Side-chain variants of a minibinder against a Hymenobacter STAS/SEC14 domain-containing protein

A phenylalanine projecting from a helix was the most distinctive residue of the binding site on the target, a STAS/SEC14 domain-containing protein from Hymenobacter. The site also included nearby alanines and the edge of an N-terminal strand. Variants of a 67-residue minibinder were compared against this surface. All structures and binding outcomes described here were computed, not measured.

Target sequence: MLTELTNGFGKVYLTIDYDAANRWVHNNWIGYQTYTGVLAGADACLFPIRENHCAYLLNDNRQVLGPWDHAVEWIATNWAPRATEAGLTHFAHIVSAESLAADSARSMFLGIGGRLHMRMFSNAEEAQDWLRAAQMEAGRTK

Starting binder sequence: SRLRITIGDDASDDPFDYVTVNFDFPTPPDAAVLAEIERTFDIPDDSDGHSFRIVVTDEDGNTYNLR

Structure prediction before any mutation:
């Protein structure tokens, strides 16, 4: 099921999809990101995380323009604990290495401080492989 | 069967001040669905004292003001 979030300009700035075959929530962020848009989008993906008992998030920022530093503190101090309570354990973040969005992502990683496993990737295949490896390890230790 | 959720400044028509999401929830929403929406969105008020609102609109156009 695909959920679209639209900004006040009528443009889709985030899509959220639960990938049932791979058992992760897939976010795709698009364009410039407002403070309200980041906060609403981060909270919106907690619905499929809870509904599907999903521990894995594939978060794609490759189409993001500009920074989103204005939301980093809220994500690290408010959202991440609530996401962990909802069951999230692994957060795979895809971002272009030389972008301003990558600077924001590095700040978020530092702020999260190990509350959940977060890793940054420059391509989707490596991010997906990391999530699959985490799923396999979880099955082996249960 | 979708609910439209609008999040943003209740007094503003500025496109930077709000967003809209469509979720596949039962419509019209019962109290449990509305409570789950309100619990999930923890958006702080604006630093200038403006309140962010959460408004749910069902497929028949009924509105539910959660905040």
């Amino acid at each position: 099921m695909l959920t679209e979030l639209t900004n006040g300009f009528g443009k889709v700035y985030l899509t959220i999809d639960y990938d049932a075959a791979n058992r992760w929530v897939h976010n795709n962020w698009i364009g410039y990101q407002t403070y309200t848009g980041v906060l609403a989008g981060a909270d919106a993906c907690l619905f499929p995380i809870r509904e599907n008992h999903c521990a894995y998030l594939l978060n794609d920022n490759r189409q993001v323009l500009g920074p989103w530093d204005h939301a980093v503190e809220w994500i690290a101090t408010n959202w991440a604990p609530r996401a962990t309570e909802a069951g999230l354990t692994h957060f795979a973040h895809i971002v272009s290495a030389e972008s301003l969005a990558a600077d924001s992502a590095r700040s978020m990683f530092l702020g999260i401080g190990g509350r959940l496993h977060m890793r940054m990737f420059s391509n989707a295949e490596e991010a997906q492989d990391w999530l699959r490896a985490a799923q396999m390890e979880a099955g082996r230790t249960k | 069967s979708r609910l439209r959720i609008t999040i943003g400044d209740d007094a503003s028509d500025d496109p930077f001040d709000y967003v809209t999401v469509n979720f596949d929830f039962p419509t019209p929403p019962d109290a449990a669905v509305l409570a789950e929406i309100e619990r999930t969105f923890d958006i702080p008020d604006d630093s200038d004292g403006h309140s962010f609102r959460i408004v749910v609109t069902d497929e028949d156009g009924n509105t539910y003001n959660l905040r």

In the starting model, target Phe47 was surrounded by binder Phe23, Phe25, Glu36, Ile37, Thr40 and Phe41. The binder's second strand ran along the target's N-terminal segment, with backbone hydrogen bonds from binder Tyr18 and Thr20 to target Gly8 and Thr6. Each step edited the current lead, meaning the best design up to that point, and was judged against it.

Step 1 made the edit D42E in the loop after the binder's helix. Asp42 had formed a salt bridge with target Arg82, a hydrogen bond to target Asn78 and a backbone hydrogen bond to target Asp43. The variant ranked about the same and was not kept. Glutamate lost the Asn78 bond but preserved the others, suggesting that either acidic side chain could serve here.

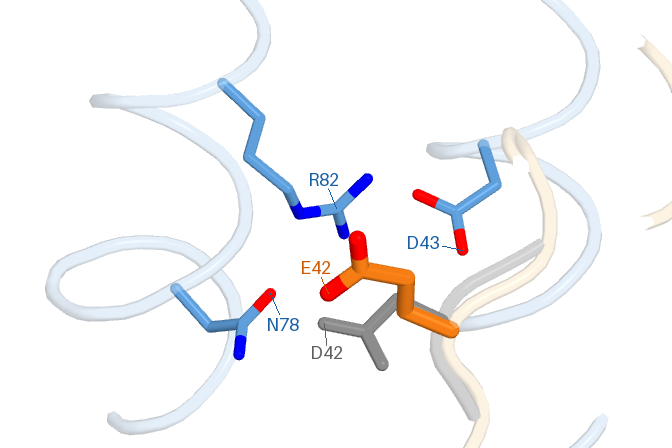
Binder edit D42E beside target Asp43, Asn78 and Arg82, with the old side chain in gray, the new one in orange and target residues in blue. These views use one predicted model apiece and draw its polar contacts as dashes; the description keeps to bonds found in a majority of the models.

Step 2 tested F41W in the same loop, where Phe41 lay against target Ala40, Asp43, Ala44 and Phe47. Predicted binding was essentially unchanged, and the lead stood. Tryptophan hydrogen-bonded to the backbone of target Ala40 but no longer reached Phe47. Binder Ile37 and Thr40 also lost that ring, and Thr40 lost its bond to target Arg50, so gains and losses may have cancelled.

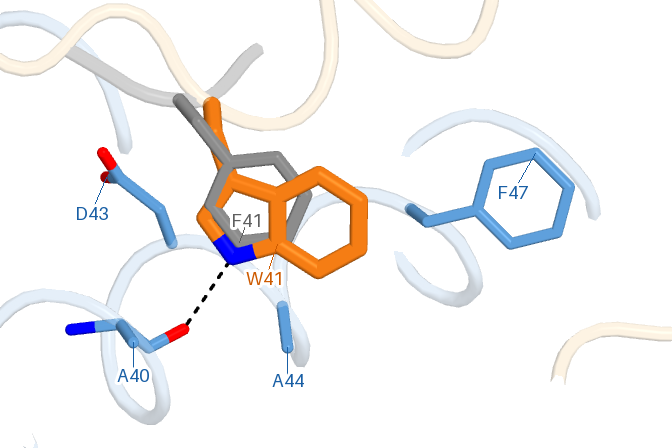
Binder edit F41W with target Ala40, Asp43, Ala44 and Phe47.

Step 3, F41L, replaced the same ring on the target helix with an aliphatic group. This variant ranked level with the current lead and was set aside. Leucine touched target Asp43 and Phe47 but neither alanine, which implied that a smaller hydrophobic side chain was sufficient.

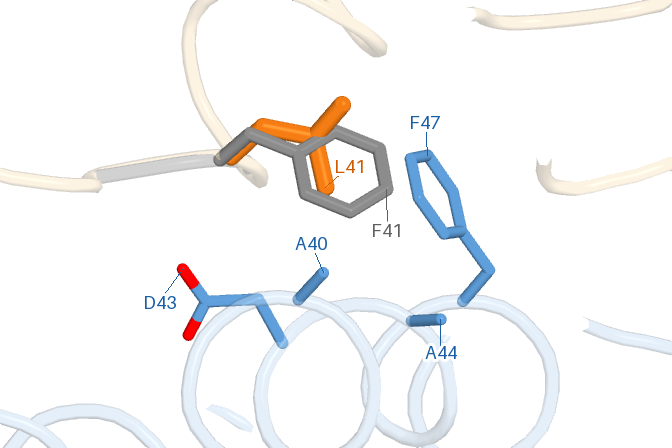
Binder edit F41L with target Ala40, Asp43, Ala44 and Phe47.

Step 4 combined Y18S+F41Q. Binder Tyr18 had rested on target Gly8 as well as bonding to its backbone, while Phe41 covered the patch beside target Phe47. The pair was predicted to impair binding severely and was dropped. No reliable bound arrangement emerged. A polar amide may have suited the largely nonpolar patch poorly, but the effects of the two edits could not be separated.

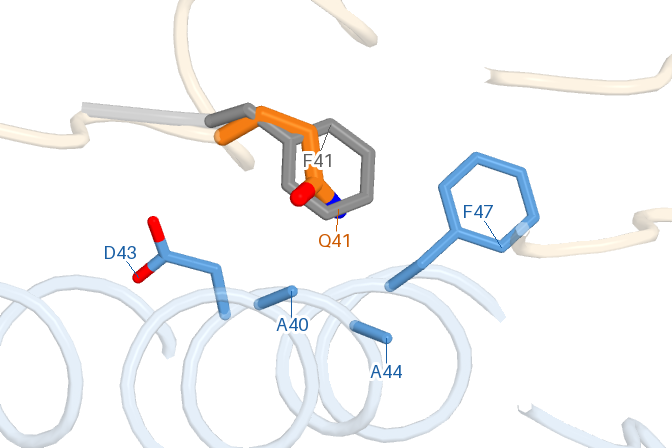
Binder edit F41Q with target Ala40, Asp43, Ala44 and Phe47.

Step 5 applied Y18E, replacing the second-strand ring that lay on target Gly8. The variant was expected to be a stronger binder and became the current lead. Glu18 kept only the backbone hydrogen bond, while binder Phe16 gained contact with target Asn7, and binder Val19 with target Leu5 and Ala40. Removing the ring may have let the neighboring residues settle closer to the target.

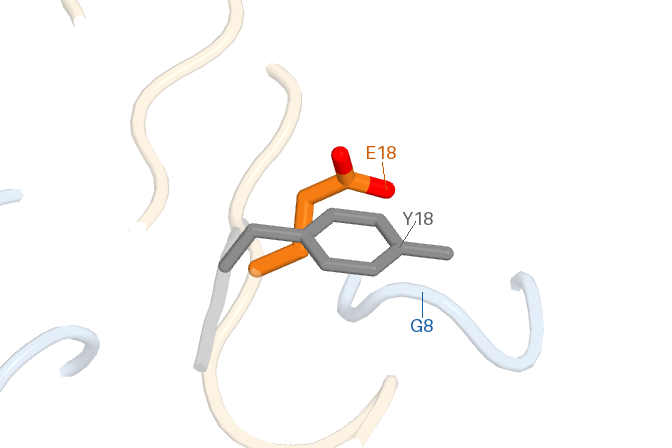
Binder edit Y18E beside target Gly8.

Step 6 introduced F23R farther along that strand, where Phe23 touched target Thr3, Ala44 and Phe47. It ranked far worse, and the lead was unchanged. The complex could not be modelled with confidence. In this sequence, a charged group may have been unable to make up for the lost aromatic packing.

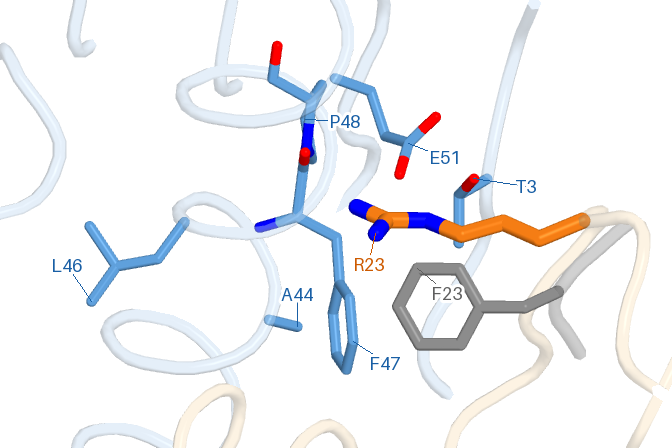
Binder edit F23R, laid onto the earlier design's pose, with target Thr3, Ala44, Leu46, Phe47, Pro48 and Glu51.

Step 7 tested N22T+F23R. Binder Asn22 had only grazed target Thr3 and Glu4, while Phe23 sat against target Thr3, Ala44 and Phe47. The pair was predicted to improve binding greatly, and both edits were carried forward. Thr22 formed a backbone hydrogen bond with target Glu4, extending the strand pairing. Arg23 lay along target Thr3 and Phe47, hydrogen-bonded to the former and made a salt bridge with target Glu51. Threonine favors strand geometry more than asparagine does and may have helped position the arginine. Comparison with step 6 showed that N22T mattered when Arg23 was present, although it was never tested alone.

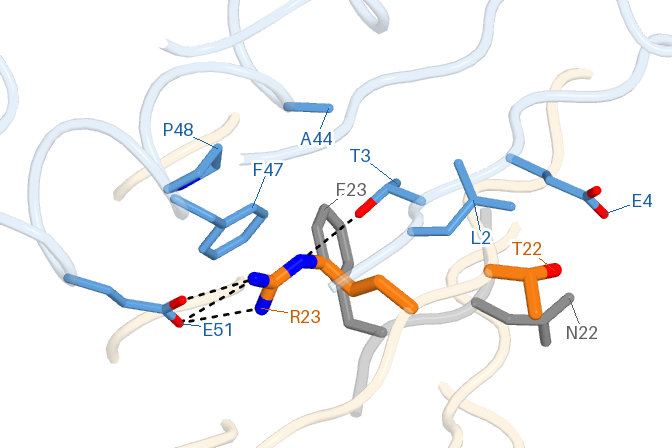
Binder edits N22T+F23R with target Leu2, Thr3, Glu4, Ala44, Phe47, Pro48 and Glu51.

Step 8 made the edit I43L in the loop after the binder's helix, where Ile43 touched target Leu39. The variant ranked better and became the current lead. Leucine kept the same partner. Elsewhere, binder Ile7 reached target Ala40, binder Phe16 made a backbone hydrogen bond to target Thr34, and binder Asp42 settled against target Arg82, while binder Val19 and Thr40 lost some packing. The different branching probably shifted how the binder was seated, though no single contact explained the gain.

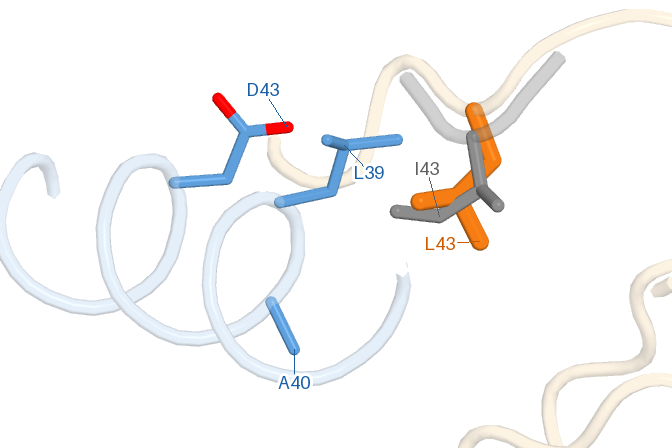
Binder edit I43L with target Leu39, Ala40 and Asp43.

Step 9 placed R39H in the binder's helix, where Arg39 lay against target Arg50 despite their shared positive charge. The variant was expected to be a much weaker binder and was discarded. It gave no dependable model of the complex. Easing charge repulsion would ordinarily help, and the known contacts did not explain the result.

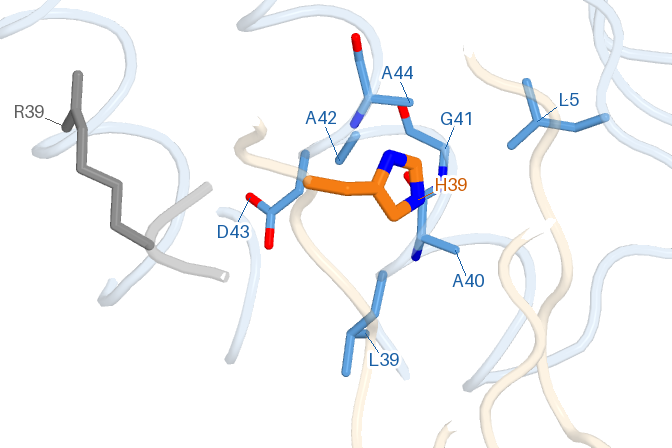
Binder edit R39H, laid onto the earlier design's pose, with target Leu5 and Leu39 through Ala44.

Step 10 tried F16D in the loop before the binder's second strand. Phe16 had touched target Asn7 and Phe9 and bonded through its backbone to target Thr34. The ranking hardly moved, so the lead stayed. Aspartate only brushed target Gly8 and Phe9, and binder Val21 lost target Ala44. The ring at position 16 therefore seemed to contribute less than its contacts suggested.

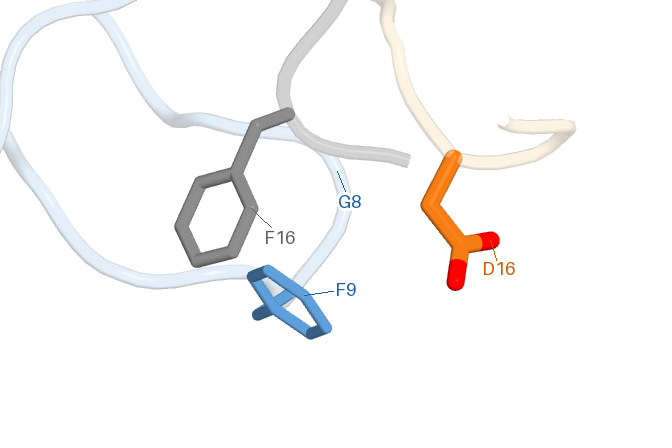
Binder edit F16D, with the old binder laid onto the new pose, beside target Gly8 and Phe9.

Step 11 examined T22Y, at the strand residue whose backbone paired with target Glu4. The edit was predicted to impair binding sharply and was not adopted. The binder could not be placed reliably on the target. Because tyrosine is also well suited to strands, its bulk was a more plausible cause than its backbone preference.

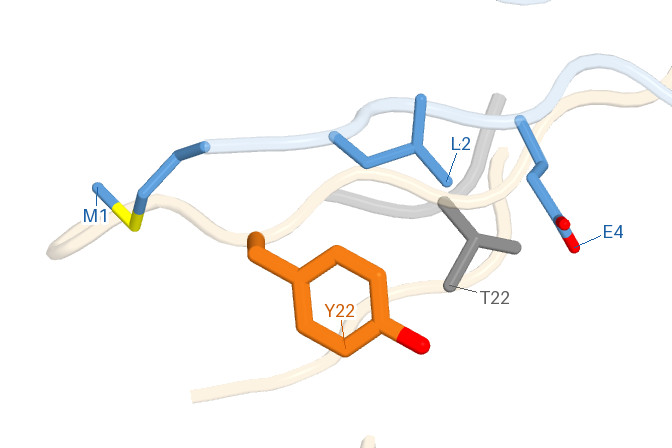
Binder edit T22Y, laid onto the earlier design's pose, with target Met1, Leu2 and Glu4.

Step 12 combined D17E+E18Q. Binder Asp17, in a loop, had made only marginal contact with target Thr34 and Thr36, and Glu18 had paired with the backbone of target Gly8. Predicted binding stayed about the same, and neither edit was kept. Glu17 reached target Thr34 and hydrogen-bonded to Thr36, while Gln18 preserved the backbone pairing. Lost packing at binder Ile7, Phe16 and Val21 may have offset the gains. A negative charge at position 18 appeared unnecessary in this combination.

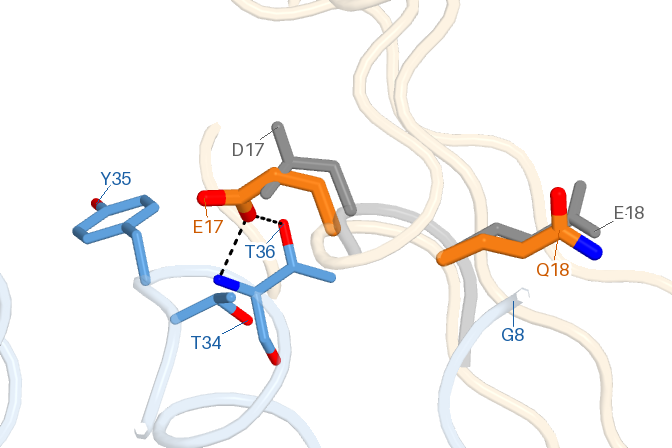
Binder edits D17E+E18Q with target Gly8, Thr34, Tyr35 and Thr36.

Step 13, D17A, shortened the same aspartate near target Thr34 and Thr36. It ranked on a par with the current lead, which was retained. Alanine likewise scarcely met those threonines, and the backbone bond of binder Phe16 moved from target Thr34 to Gly8. Position 17 seemed to be a tolerant part of an adaptable loop.

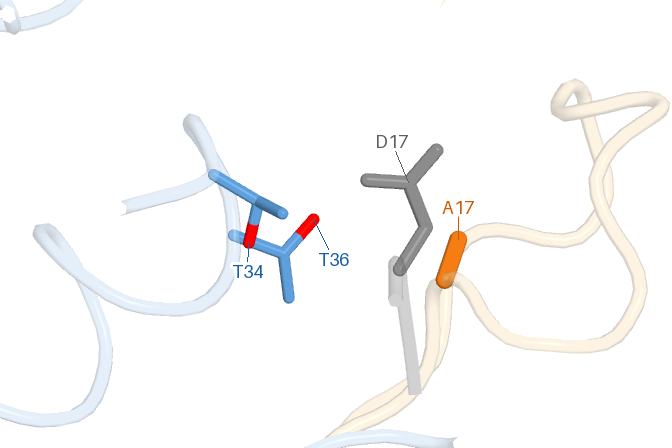
Binder edit D17A beside target Thr34 and Thr36.

Step 14 tested T22Q+R39S, changing the strand residue paired with target Glu4 and the helix residue lying against target Arg50. The variant was expected to bind about as well as the current lead and did not replace it. Gln22 kept the backbone bond, Ser39 made no lasting contact, and binder Glu36 came near the like-charged target Glu51. In this pairing neither threonine nor arginine was required, so the outcome of R39H was unlikely to reflect the loss of arginine alone.

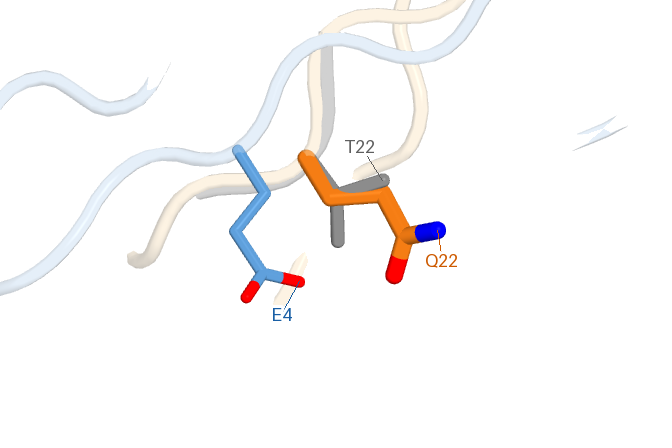
Binder edit T22Q beside target Glu4.

Step 15 introduced F16M+R23M. Binder Phe16 had contacted target Asn7, Phe9 and Thr34, while Arg23 lay along target Thr3 and Phe47 and paired with Glu51. The ranking was similar, and the lead stood. Met16 touched target Phe9 and Thr34, and Met23 still reached target Thr3 and Phe47. The salt bridge and the backbone bond of binder Thr22 both disappeared, while binder Val19 gained target Leu5, Thr36 and Ala40. Packing by a long, flexible side chain at position 23 may have been enough, given the compensation elsewhere.

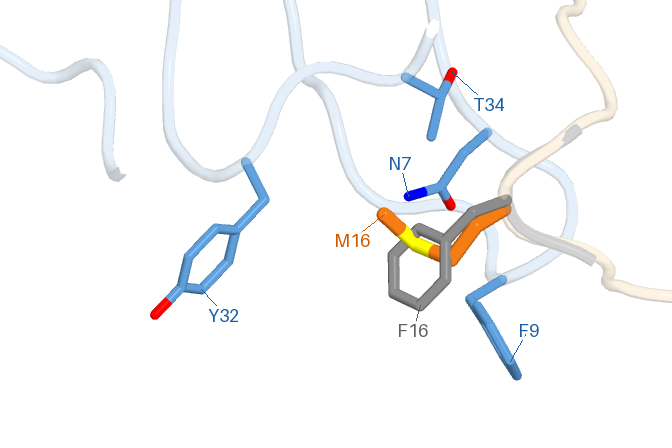
Binder edit F16M with target Asn7, Phe9, Tyr32 and Thr34.

Step 16 applied E18Y+F52G. Binder Glu18 had bonded to the backbone of target Gly8, and Phe52, on the binder's third strand, had rested on target Tyr35 and Thr36. The pair was predicted to impair binding and was rejected. Tyr18 again lay on target Gly8, Gly52 made no stable contact, and binder Phe16 lost target Asn7 and Thr34. Reversing step 5, removing a ring and putting flexible glycine in a strand could each have contributed.

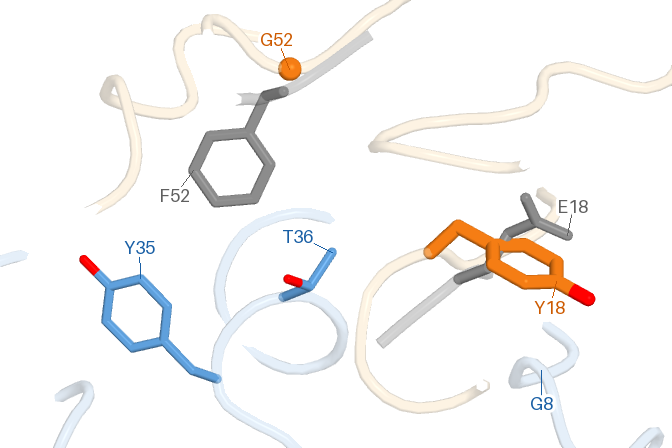
Binder edits E18Y+F52G with target Gly8, Tyr35 and Thr36.

The best design overall was the lead from step 8, carrying Y18E+N22T+F23R+I43L. It ranked far better than the start, and its interface was modelled with confidence.

Final binder sequence: SRLRITIGDDASDDPFDEVTVTRDFPTPPDAAVLAEIERTFDLPDDSDGHSFRIVVTDEDGNTYNLR

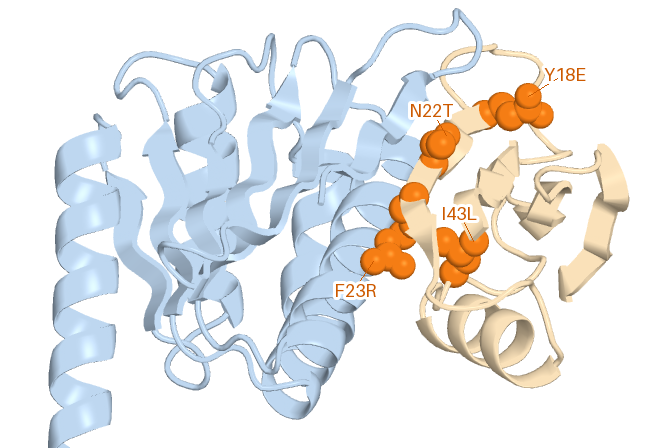
The whole final complex, with the target in pale blue, the binder in pale orange and side chains that differ from the start as orange spheres.

Taken together, the predictions favored a binder that paired a strand with the target's N-terminal segment and enclosed target Phe47. Binder positions 18, 20 and 22 supplied backbone bonds to target Gly8, Thr6 and Glu4. Glutamate was preferred to tyrosine at 18, and threonine suited 22, with glutamine tolerated at either in paired edits. Around target Phe47, the models favored a hydrophobic residue at binder position 41, supported by Phe25, Ile37 and Thr40, and a long side chain such as arginine or methionine at 23. Leucine was preferred to isoleucine at 43, against target Leu39, and either acidic residue at 42 could meet target Arg82. Binder positions 16 and 17 were permissive. The predictions disfavored tyrosine at 22, histidine at 39 and arginine at 23 next to Asn22, as well as the combinations Y18S+F41Q and E18Y+F52G.